# Designing an antibody Fv against SpaK

A leucine on a helix of SpaK, a type III secretion chaperone from Pseudomonas, offers a nonpolar foothold in a site flanked by acidic side chains. Structures and effects on binding all come from a prediction model's assessment of the interface, not from measurement.

Target: MQNIDIASLLREALTLSGCSDKQIGTFDGHSTIELELTSLPAINIGVVDNDLWFWSGLIETGDMLLAHRSEDLLRFLMRGCAFARTEQMQLVETNGMLEVRVMLADSACADAASLADTVDAYLTALTSLCDLVRQ

Starting design: VH: QVQLVQSGAEVKKPGASVKVSCKASGYTVKDQPINWVRQAPGQGLEWMGNIILGNGDTNYNEKFKNRVTMTRDTSTSTVYMELSSLRSEDTAVYYCARSDGQRLEYWGQGTLVTVSS VL: DIVMTQSPDSLAVSLGERATINCKSSQSIYALLNDKDNLTWYQQKPGQPPKLLIYWASTRASGVPDRFSGSGSGTDFTLTISSLQAEDVAVYYCQNYRIRGVTFGGGTKVEIK

That leucine is Leu16, and VH Pro33 and VH Ile52 start out resting on it. Numbering is sequential along each chain, and residues without a VH or VL label belong to the target.

## Round 1: VL Ala31Lys

VL Ala31, in CDR-L1, has no steady contact with SpaK. With lysine there, the Fv is predicted to bind more tightly and becomes the running best. The long cationic side chain reaches Asp120, and this new salt bridge probably explains the gain.

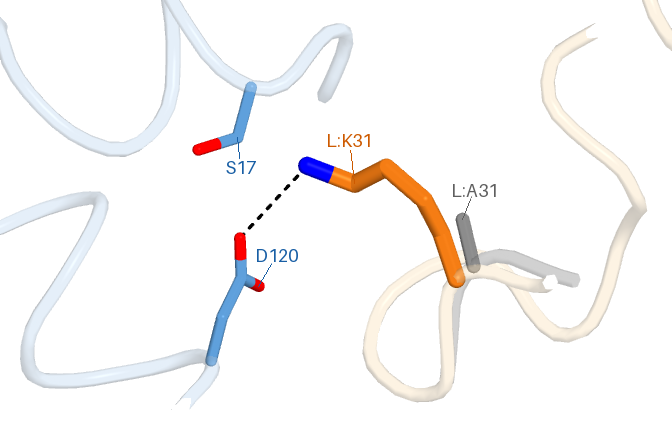
VL Ala31Lys with Ser17 and Asp120, showing the old side chain in gray, the new in orange and target residues in blue. Throughout, dashed lines are the polar contacts of just the one model drawn; a bond that most other predictions lack is treated as absent in the text.

## Round 2: VH Gln102Ser and VL Asp35Tyr

VH Gln102, in CDR-H3, hydrogen-bonds to the Leu16 backbone and lies against Ser17, while VL Asp35 grazes Thr38. The pair of edits is far inferior by the score and is dropped. The model cannot place this variant reliably, so there are no contacts to interpret, and neither edit can be blamed alone.

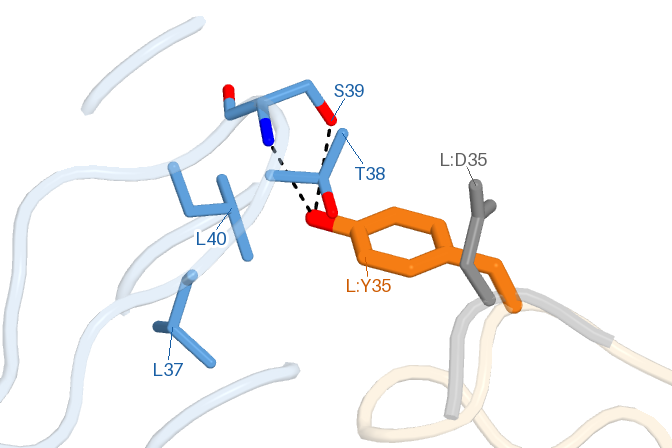
VL Asp35Tyr beside Leu37, Thr38, Ser39 and Leu40.

## Round 3: VH Gln102Leu

The same glutamine, with its backbone hydrogen bond, now changes alone. Leucine is superior by the score and is carried forward. It gives up the bond but covers Ser17 and Gly18, suggesting that nonpolar packing matters more at this helix end.

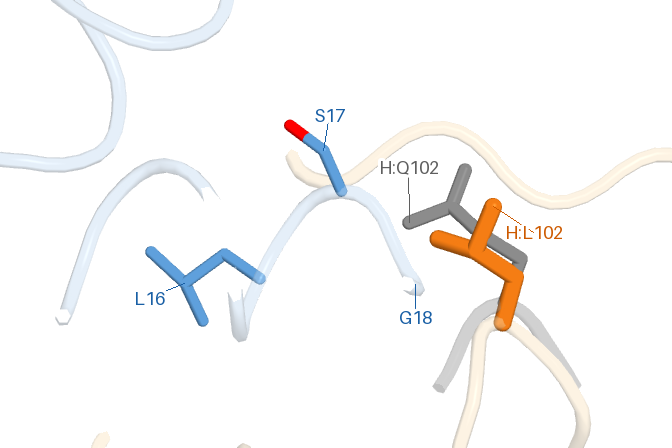
VH Gln102Leu with Leu16, Ser17 and Gly18.

## Round 4: VH Val29Asn and VL Ile99Val

VH Val29 makes no lasting contact, and VL Ile99, in CDR-L3, sits on Ala113. Predicted binding tightens, so both edits join the running best. VH Asn29 hydrogen-bonds to Asp21, VL Val99 touches Leu16 as well as Ala113, and VH Gln32 settles against Thr15. Either the added polar contact or a closer fit could be responsible.

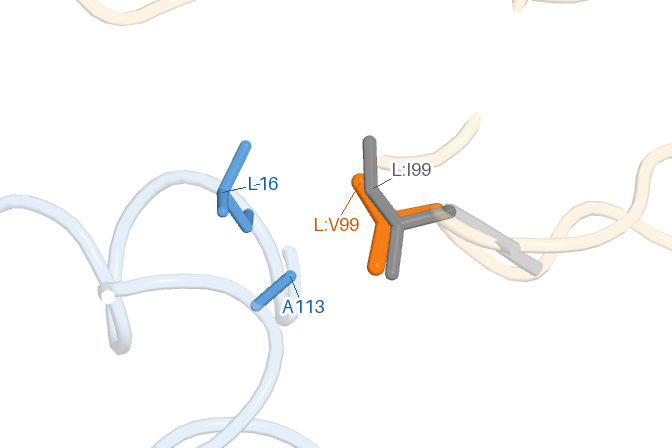
VL Ile99Val with Leu16 and Ala113.

## Round 5: VH Asn55Ser

VH Asn55, in CDR-H2, donates a hydrogen bond to Glu12. Serine leaves the score about level and is not adopted. The shorter side chain only brushes Glu12, so that bond seems to contribute little.

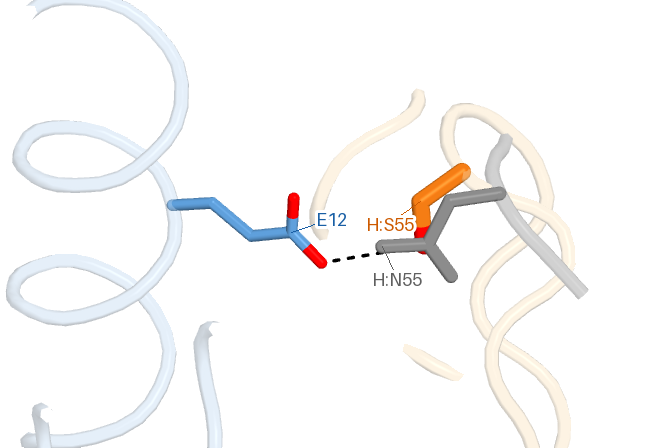
VH Asn55Ser next to Glu12.

## Round 6: VH Asp31Leu

VH Asp31, in CDR-H1, leans on Thr15 and brings its negative charge close to Glu12. The leucine variant is predicted to bind more weakly, and aspartate stays. Leucine meets Glu12 but leaves Thr15, while VH Asn29 loses Asp21 and VH Gln32 loses Thr15. Those losses may outweigh any relief from charge repulsion.

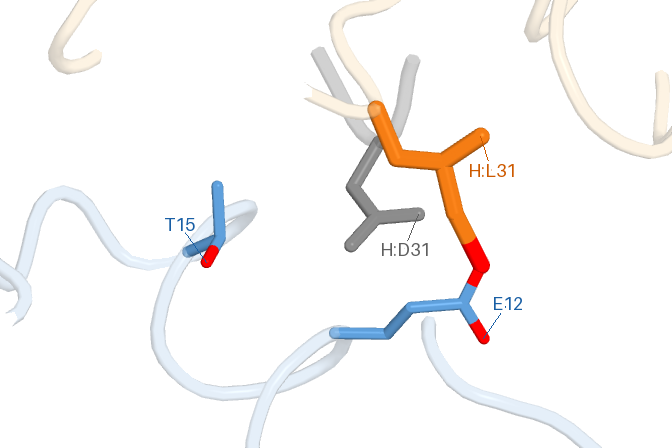
VH Asp31Leu with Glu12 and Thr15.

## Round 7: VH Pro33Phe

VH Pro33 lies directly against Leu16. Phenylalanine proves inferior by the score and is set aside. It still contacts Leu16, but VH Ile52 no longer does; VH Gln32 also leaves Thr15, and VL Leu33 leaves Val119. The large ring probably holds its neighbors away from the target.

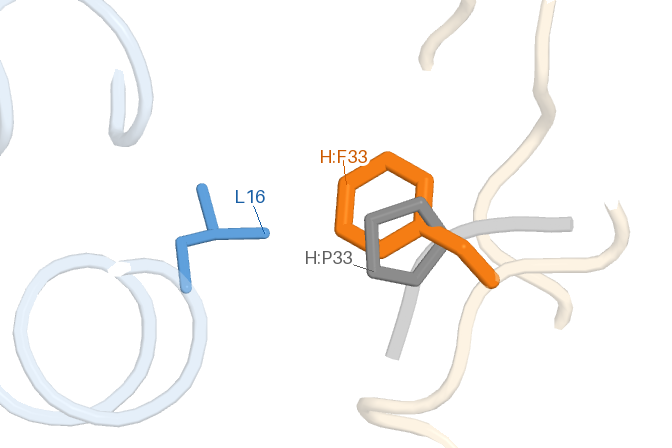
VH Pro33Phe against Leu16.

## Round 8: VH Asp31Arg

The aspartate on Thr15, near Glu12, now has its charge reversed. Predicted binding is essentially unchanged, as is the running best. Arginine packs against Glu12 and Thr15, hydrogen-bonds to Thr15 and forms a salt bridge with Asp21. The contacts do not explain why this brings no gain.

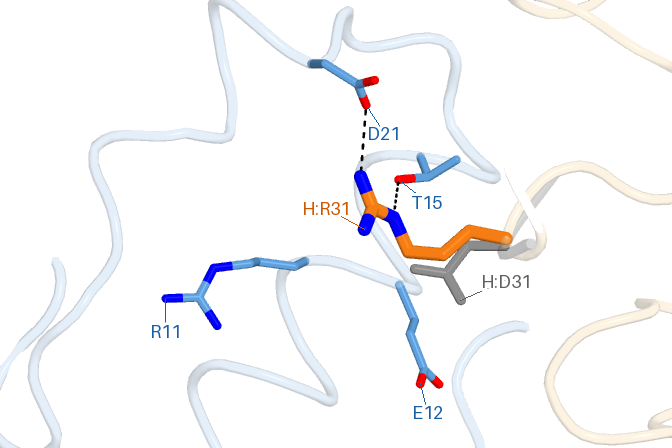
VH Asp31Arg among Arg11, Glu12, Thr15 and Asp21.

## Round 9: VH Asp57Leu and VL Asn34Phe

VH Asp57 just reaches Asp111, and VL Asn34 hydrogen-bonds to the Ser17 backbone. Together the edits weaken predicted binding, and neither is kept. VH Leu57 skims Ala113, VL Phe34 trades the hydrogen bond for packing on Gly18 and Cys19, and VL Asp35 gains a bond to Ser39. Meanwhile VH Gln32 loses Thr15, VH Leu102 loses Ser17 and VL Leu33 loses Cys19. The ring may crowd this region, though the two edits cannot be separated.

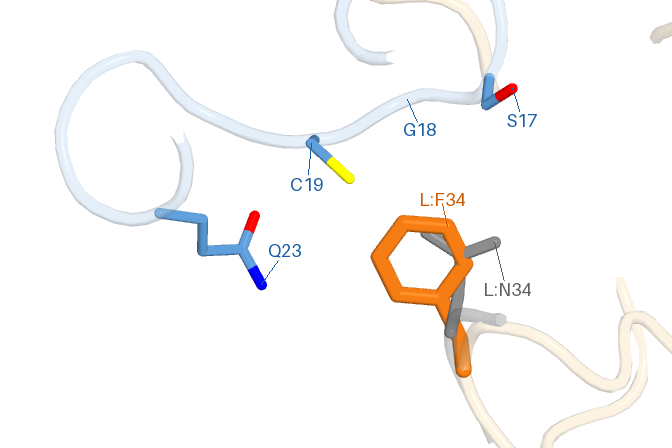
VL Asn34Phe with Ser17, Gly18, Cys19 and Gln23.

## Round 10: VL Lys31Asn

VL Lys31 runs along Ser17 and pairs with Asp120. With asparagine, the Fv is predicted to bind much more weakly, so lysine remains. Asparagine bonds to the Ser17 backbone, VL Leu33 picks up Leu14, and VL Asp35 bonds to Ser39. But the Asp120 salt bridge is gone, VH Pro33 leaves Leu16, and VL Arg100 releases Asp111. The lysine appears to help set the position of the whole Fv.

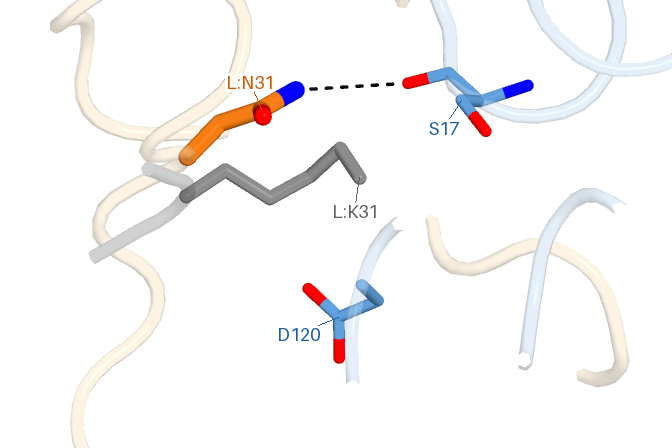
VL Lys31Asn with Ser17 and Asp120.

## Round 11: VL Trp56Asp

VL Trp56, in CDR-L2, has only a glancing contact with Gly18. The score puts aspartate below the running best, and tryptophan is retained. The new residue makes no steady target contact, and VH Gln32 slips off Thr15. Perhaps the tryptophan supports nearby binding loops.

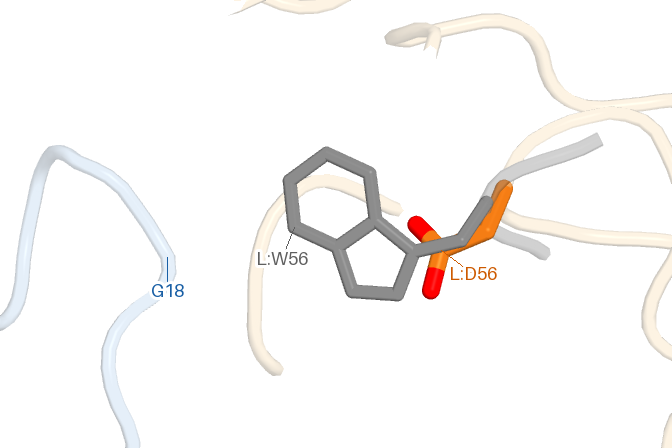
VL Trp56Asp near Gly18.

## Round 12: VL Leu33Met

VL Leu33 nestles against Cys19, Val119 and Leu123. Methionine gives weaker predicted binding and is discarded. It keeps Cys19 and Leu123 but misses Val119, so a branched side chain probably fills this hydrophobic patch better than a flexible, linear one.

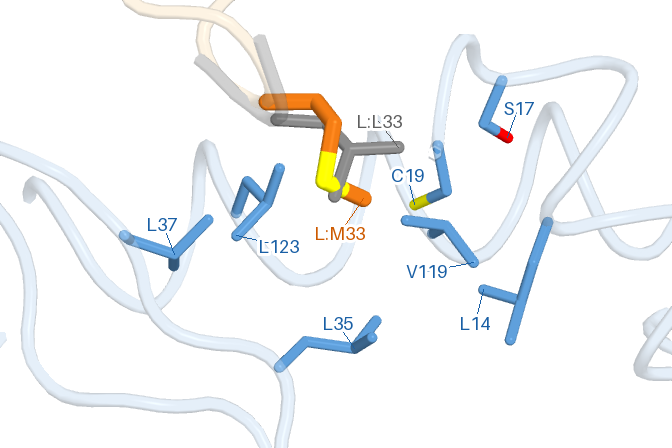
VL Leu33Met amid Leu14, Ser17, Cys19, Leu35, Leu37, Val119 and Leu123.

## Round 13: VH Asn55Ser and VL Ile29Val

The edit at VH Asn55, the partner of Glu12, returns alongside one at VL Ile29, which has no stable target contact. By the score this is roughly a tie, and the running best stands. Serine again grazes Glu12, valine stays clear of the target, and VH Asn29 loses its bond to Asp21. Neither hydrogen bond looks essential.

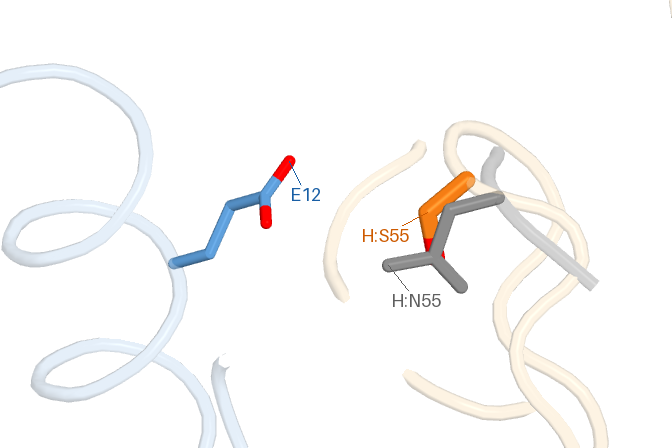
VH Asn55Ser beside Glu12.

## Round 14: VL Arg100Phe

VL Arg100, in CDR-L3, forms salt bridges with Asp111 and Asp117, hydrogen-bonds to Ser114 and lies over Ala113. Predicted binding is far weaker with phenylalanine, and arginine stays. The ring merely rests on Asp117, and VL Leu33 loses Val119. A nonpolar ring cannot replace the guanidinium's charge or hydrogen bonds, which likely accounts for the drop.

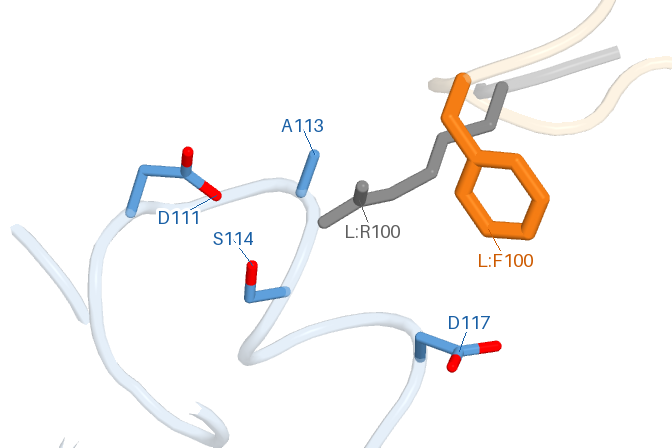
VL Arg100Phe with Asp111, Ala113, Ser114 and Asp117.

## Round 15: VH Leu102Asn

VH Leu102 covers Ser17 and Gly18. Asparagine is markedly inferior by the score and is not kept. It makes only faint contact with Gly18, apparently lacking both leucine's nonpolar surface and the reach that let glutamine bond to the Leu16 backbone.

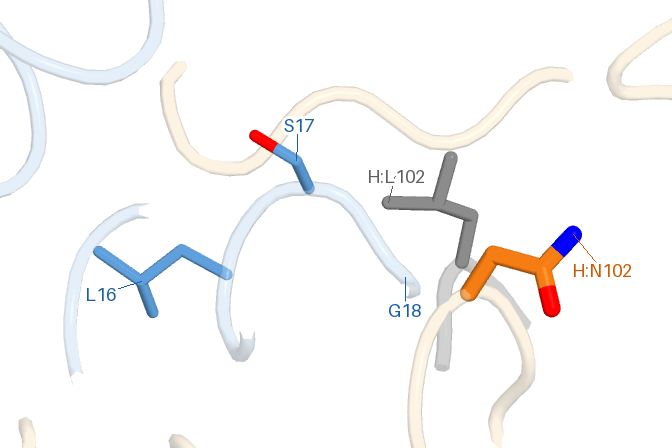
VH Leu102Asn with Leu16, Ser17 and Gly18.

## What SpaK wants from a binder

The best design overall comes from round 4 and carries VL Ala31Lys, VH Gln102Leu, VH Val29Asn and VL Ile99Val. It is predicted to bind far more tightly than the start, although confidence in its modelled interface is only moderate.

Final design: VH: QVQLVQSGAEVKKPGASVKVSCKASGYTNKDQPINWVRQAPGQGLEWMGNIILGNGDTNYNEKFKNRVTMTRDTSTSTVYMELSSLRSEDTAVYYCARSDGLRLEYWGQGTLVTVSS VL: DIVMTQSPDSLAVSLGERATINCKSSQSIYKLLNDKDNLTWYQQKPGQPPKLLIYWASTRASGVPDRFSGSGSGTDFTLTISSLQAEDVAVYYCQNYRVRGVTFGGGTKVEIK

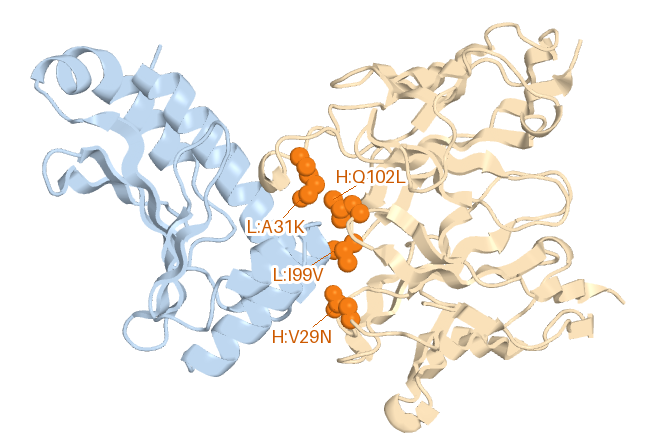
The final complex, with SpaK in pale blue, the Fv in pale orange and side chains that differ from the start as orange spheres.

The predictions favor long, positive side chains facing the target's aspartates: VL Lys31 for Asp120, and VL Arg100 for Asp111 and Asp117. They also favor compact nonpolar packing, with VH Pro33, VH Ile52 and VL Val99 around Leu16, VH Leu102 over Ser17 and Gly18, and VL Leu33 against Cys19, Val119 and Leu123.

The edge near Glu12 is more forgiving, accepting serine at VH 55 or arginine at VH 31 without predicted gain. The changes to avoid, by these predictions, are neutralizing either light-chain anchor, putting a short polar residue at VH 102 or a bulky ring at VH 33, and replacing VH Asp31 with leucine, VL Leu33 with methionine or VL Trp56 with aspartate.